Fitting a Minibinder to a Bacterial Damage-Inducible Protein

The binding site on this bacterial damage-inducible protein poses a problem of mixed chemistry. Nonpolar side chains lie close to charged ones, so a binder must cover the former without stripping water from the latter and leaving them unpaired. Here, variants of an 88-residue minibinder are each compared with the working design, the best one so far. All structures are computed models, and all outcomes are predictions rather than measurements.

Target sequence: MRLILRTSQFKRDVKRLEKRSKDLGKLKDIFLVLARGEELAQRYSDHLLVGQYKGTRECHIEPDWLLIYERTENELILIRTGSHADLFKS

Starting binder sequence: SNAEMRLMLAVVLELLAEEYGPEAAKEIIDFVANFVEDRYDSLDKGKTYRAILEKEVNGKTYRIIVDYSKDLDGDLKVAKLQITKLPQ

Computed backbone of the complex, before any changes:
Amino acid sequence: MRLILRTSQFKRDVKRLEKRSKDLGKLKDIFLVLARGEELAQRYSDHLLVGQYKGTRECHIEPDWLLIYERTENELILIRTGSHADLFKS
Amino acid sequence: SNAEMRLMLAVVLELLAEEYGPEAAKEIIDFVANFVEDRYDSLDKGKTYRAILEKEVNGKTYRIIVDYSKDLDGDLKVAKLQITKLPQ
């Protein structure tokens, strides 16, 4: 079983999304696919990121609900989740 | 709230069910959850603890390594969970 890690920011992101009444079941479904080492379905638009999150991947739980993560042979790292504004606003 | 910890444990439950079957998975996850919850009052905020536990389910023994903490908000967190079926 792959080691699963989450950043402190990810924990705060999930808490914020829970307060917004987002369906955390959708996040769970993607988390399971990633933890199994499987590819996400094409509808999730999974791709590599550049810039601020260079070297990580992004997928879309919903059109404006993103998951930023990193996956290696041995680890899954959940970095951030939220709207585009939550994650890229500066 | 413990929404992030519950999400993590739910994912691990499904992975364990695939590997060891649903009964063993449920028994192991319930055992870990109860272990961590029973210690809530004894935990210092911001400090991580490790336990090495064994749980027997249907004559098979599983070793559990769990890193757990109480974060600065007072929420329980399981940072690492590793389960290995021990040989007979």

At the outset, the binder's first helix lays L7 and V11 against a patch formed by target L27, K28, F31 and L32. Binder D71, D73 and D75 pair with target K11 or K15, while V78, in the third strand, makes a backbone hydrogen bond to target R6.

Round 1 changes E to W at position 4 and L to R at position 7, and the modelled interface deteriorates. These first-helix substitutions remove an acid paired with target R6 and a leucine resting on target L27, K28 and F31. The variant cannot be placed reliably, and either change could be responsible.

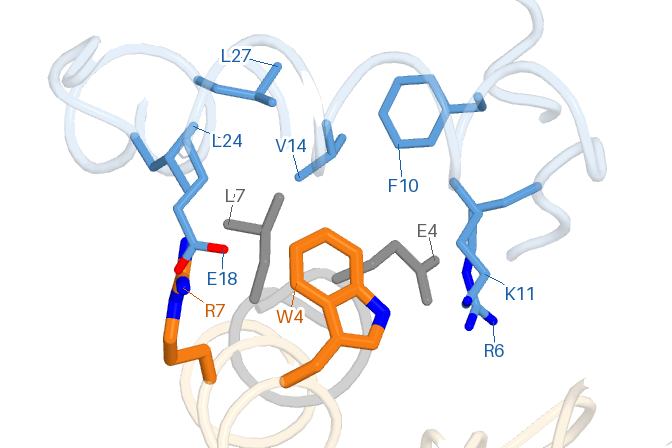
E to W at position 4 and L to R at position 7, overlaid on the earlier pose, with old side chains gray, new ones orange and target residues, including R6 and L27, blue. In every panel, a dashed line is a polar contact in that particular model; a bond that most other predictions lack is treated as absent in the text.

Round 2 tries E to N at position 4, leaving the modelled interface about as good as before. The salt bridge to target R6 gives way to hydrogen bonds, involving backbone atoms, with target R6 and K11, which may compensate. The working design keeps E4.

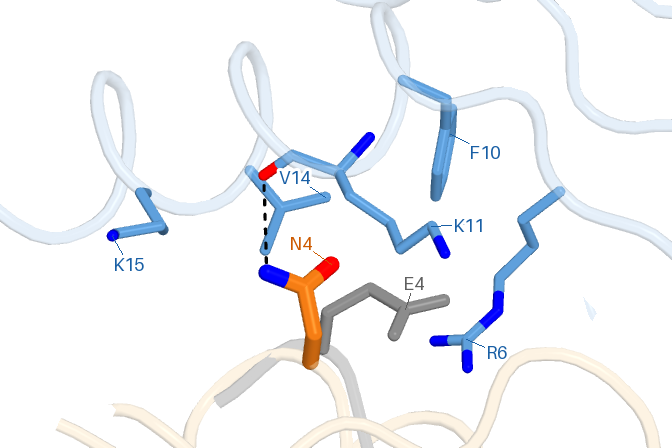
E to N at position 4, with target R6, K11 and V14.

In round 3, E to F at position 18 is predicted to destabilize the complex. Binder E18, farther along the first helix, forms a salt bridge with target R36. Without a dependable model of the variant, the effect of losing the charge cannot be separated from that of adding a ring.

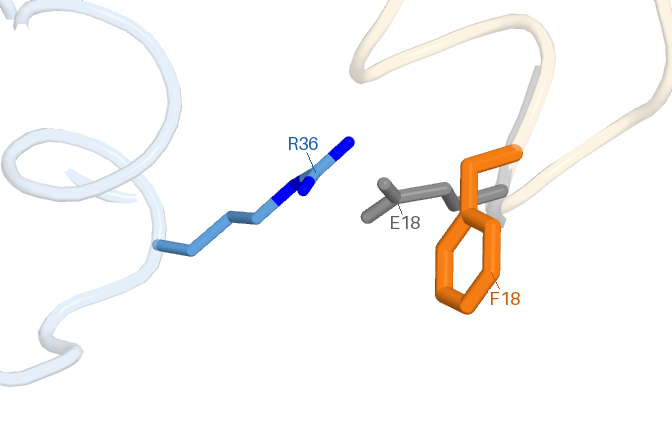
E to F at position 18, with target R36.

With M to D at position 8 in round 4, the modelled interface deteriorates. This helical methionine lies against target R6. An acid might seem a natural partner for arginine, but aspartate is short, costly to bury and poorly suited to helices. These explanations remain tentative because the variant's placement is uncertain.

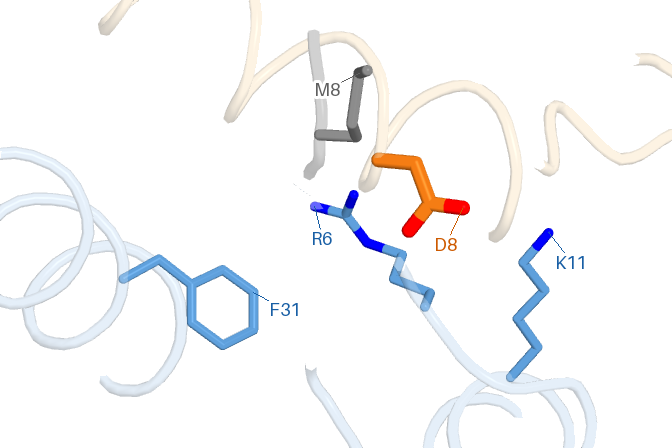
M to D at position 8, with target R6, K11 and F31.

Round 5 combines S to K at position 1 with D to Q at position 73, a pair predicted to destabilize the complex. Both are loop positions: binder S1 hydrogen-bonds to target E18, and binder D73 pairs with target K15. Adding positive charge and removing an acid near target lysines may be unfavorable, though the new contacts are unresolved.

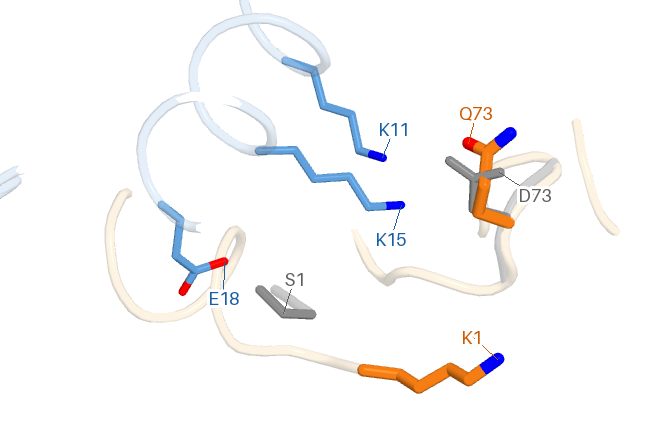
S to K at position 1 and D to Q at position 73, overlaid on the earlier pose, with target K11, K15 and E18.

Round 6 changes E to Q at position 4, and the modelled interface deteriorates. Glutamine cannot keep the salt bridge to target R6, yet asparagine gives it up without penalty. Charge alone therefore does not explain the result, and no trustworthy arrangement emerges to settle it.

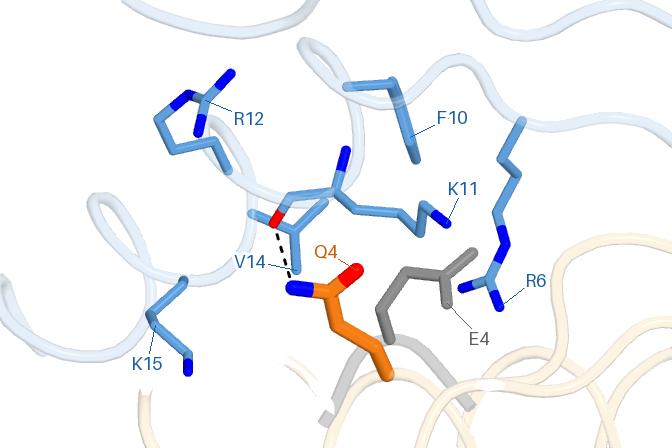
E to Q at position 4, with target R6, F10 and K11.

In round 7, S to H at position 1 and E to F at position 4 are together predicted to destabilize the complex. The original residues make polar contacts with target E18 and R6, respectively, while their replacements cannot be located with confidence. A ring may crowd position 4, but neither aromatic substitution there is tested alone.

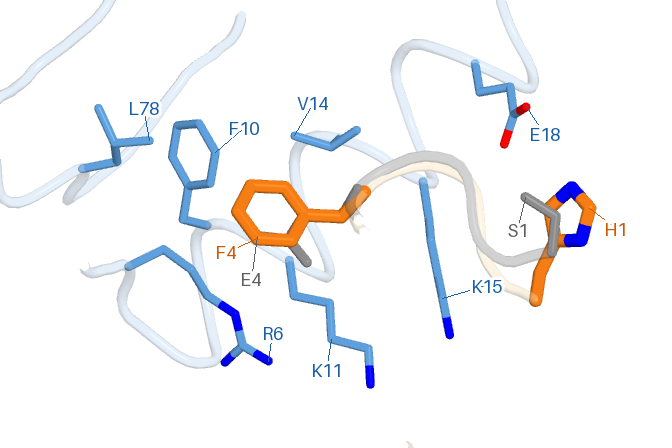
S to H at position 1 and E to F at position 4, with target R6, F10 and E18.

Round 8, E to T at position 4, makes little difference to predicted stability. Threonine still touches target R6, F10 and K11. Binder D71 takes over the salt bridge to target R6, perhaps compensating, although binder V78 loses its hydrogen bond there. The substitution is not kept.

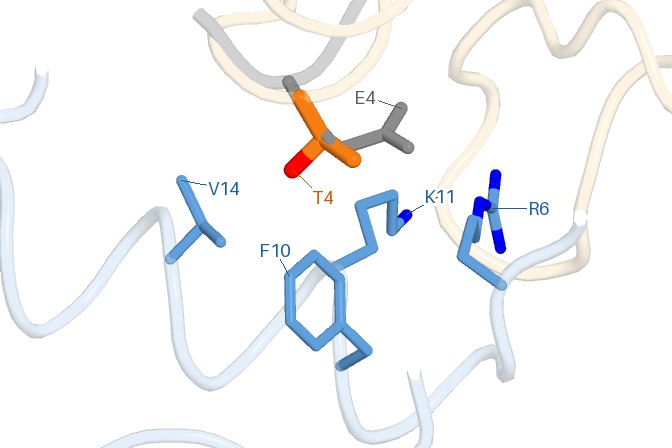
E to T at position 4, with target R6, F10 and K11.

Round 9 changes K to D at position 77, and the modelled interface improves greatly. The lysine, in the third strand, has no lasting contact with the target, whereas aspartate forms salt bridges with target R6 and K11. Reversing the charge probably replaces repulsion with attraction at this basic patch. The variant becomes the working design.

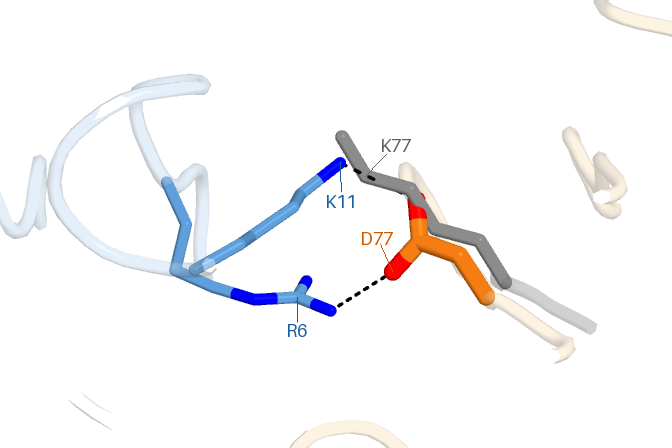
K to D at position 77, with target R6 and K11.

In round 10, E to N at position 4 with A to D at position 79 is predicted to stabilize the complex. Binder N4 again trades a salt bridge for hydrogen bonds with target R6 and K11. In the third strand, position 79 exchanges a backbone hydrogen bond to target R6 for a salt bridge with target K11. Elsewhere, binder R6 pairs with target E18, while binder E14 releases target K28. The neutral result of round 2 points toward D79 as the cause, but the background differs, so the credit stays with the pair. Both are carried forward.

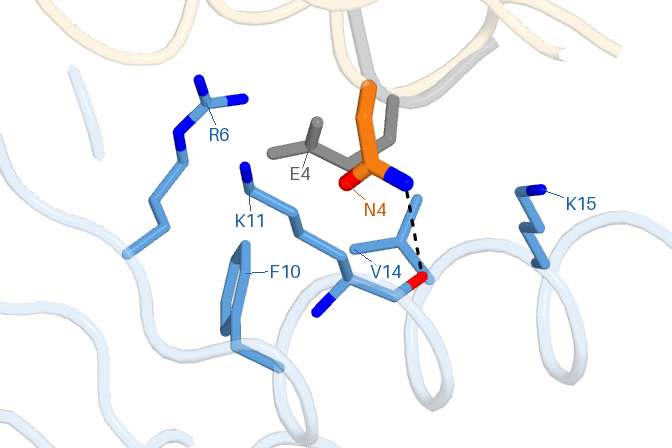
E to N at position 4, with target R6, K11 and V14.

Round 11 changes L to R at position 7 and V to E at position 11, and the modelled interface deteriorates sharply. Binder R7 leaves the leucine's patch for target E18 and L24. Binder E11 lies against target K28 and F31, where valine covered F31 and L32, and binder S1 and N4 lose their hydrogen bonds. New salt bridges form, but apparently cannot offset placing charges on a largely nonpolar surface.

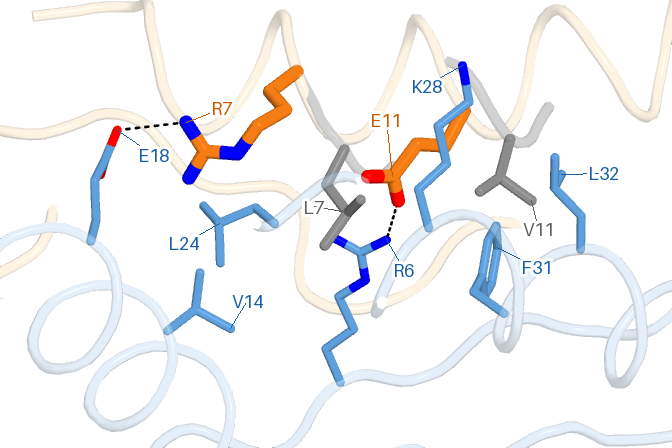
L to R at position 7 and V to E at position 11, with target E18, L24, K28 and F31.

With A to V at position 3 in round 12, predicted stability is essentially unchanged. Alanine, early in the first helix, only grazes target V14, E18 and L24, while valine sits against target V14, K15 and E18. The fuller contact brings no evident benefit, and binder A3 stays.

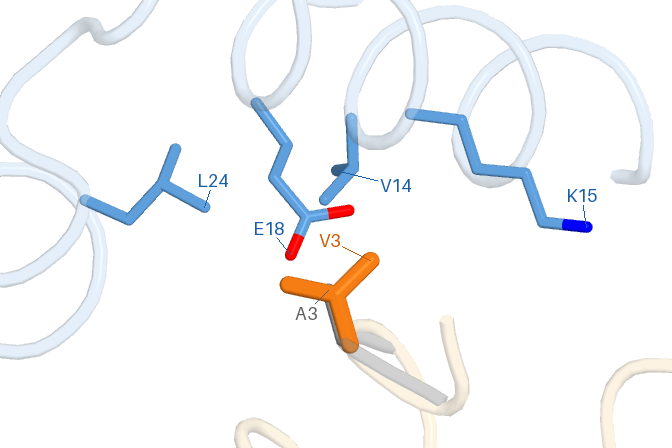
A to V at position 3, with target V14, K15 and E18.

Round 13 pairs S to D at position 1 with D to L at position 79 and is predicted to destabilize the complex severely. Position 1 loses its hydrogen bond to target E18. Binder L79 makes a main-chain hydrogen bond with target I4 in place of the salt bridge to target K11. Either loss may matter, as may the lost contacts of binder V12 and L15 with target M1 and R36.

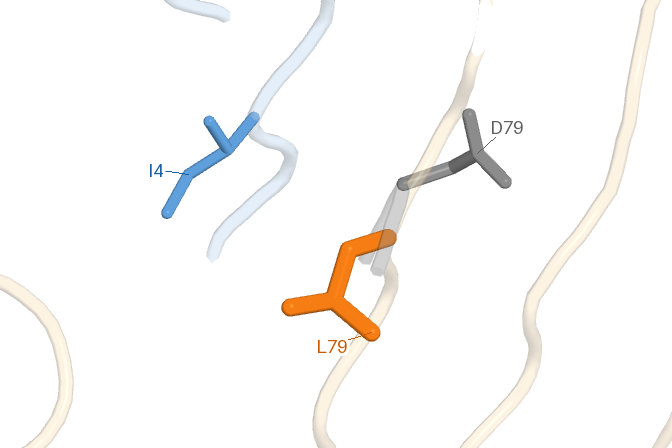
D to L at position 79, with target I4 and the old binder overlaid on the new pose.

Round 14 combines A to V at position 3 with K to M at position 80, and the modelled interface holds steady. Valine repeats its contacts from round 12. In the third strand, methionine keeps the lysine's contact with target L3 but not L5, suggesting that the charge contributes little. Neither substitution is retained.

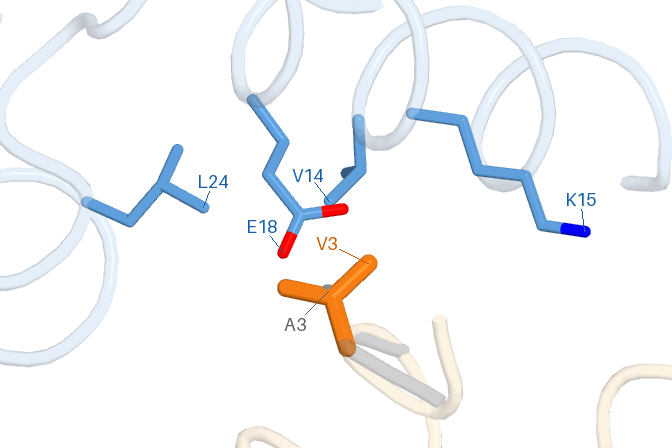
A to V at position 3, beside target V14, K15, E18 and L24.

In round 15, Q to V at position 82 has no clear effect on predicted stability. The glutamine, also in the third strand, rests on target L3, which valine scarcely reaches. This contact appears peripheral, and the working design is unchanged.

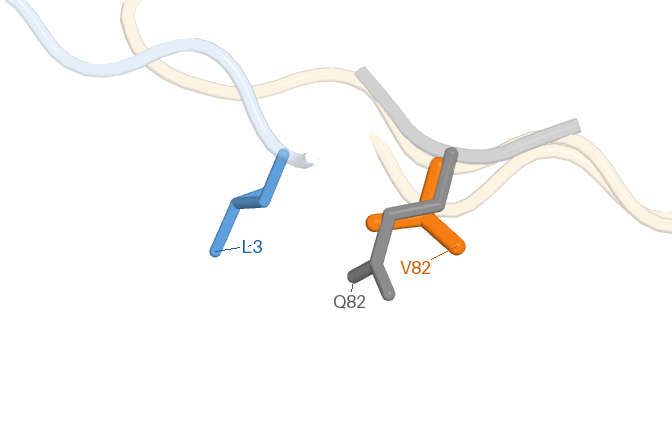
Q to V at position 82, with target L3.

Round 16 introduces M to V at position 8 and D to W at position 77, and the modelled interface deteriorates greatly. Valine keeps contact with target R6 but loses I4. Tryptophan lies across target K11, V14 and K15, giving up the salt bridges to target R6 and K11, while binder S1 and N4 lose their hydrogen bonds. Round 9 makes the missing aspartate a likely cause, though valine may contribute.

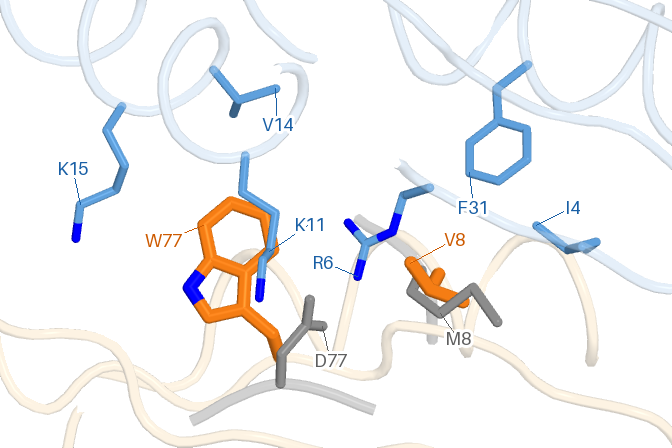
M to V at position 8 and D to W at position 77, with target I4, R6, K11 and K15.

Round 17 changes E to L at position 18, with little change in the modelled interface. Leucine leans against target R36 in place of the salt bridge, so that charge pair seems dispensable. The penalty in round 3 may instead reflect phenylalanine's bulk or shape, although the backgrounds differ. Binder E18 stays.

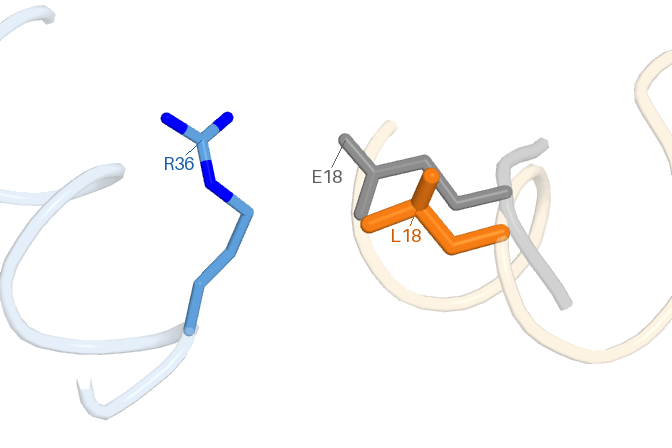
E to L at position 18, with target R36.

The best design overall comes from round 10. It carries N4, D77 and D79 and is predicted to form a far more stable complex than the starting binder.

Final binder sequence: SNANMRLMLAVVLELLAEEYGPEAAKEIIDFVANFVEDRYDSLDKGKTYRAILEKEVNGKTYRIIVDYSKDLDGDLDVDKLQITKLPQ

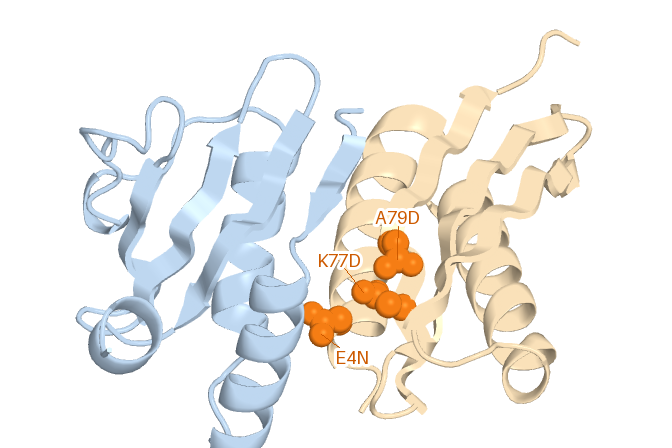
The whole final complex, with the target pale blue, the binder pale orange and side chains that differ from the start as orange spheres.

The predictions favor a binder that meets target R6, K11 and K15 with acids, most clearly aspartate at position 77 and probably also at 79, alongside those at 71, 73 and 75. They favor nonpolar side chains at binder positions 7 and 11, over the patch around target F31, and methionine over aspartate at 8. Position 4 accepts glutamate, asparagine or threonine, and positions 3, 80 and 82 tolerate the changes tried. The models disfavor glutamine at 4, phenylalanine at 18 and lysine at 77. On the weaker evidence of paired substitutions, they also argue against aromatic rings at 4, charges at 7 and 11, replacing serine at 1, and trading the acids at 73, 77 or 79 for uncharged side chains.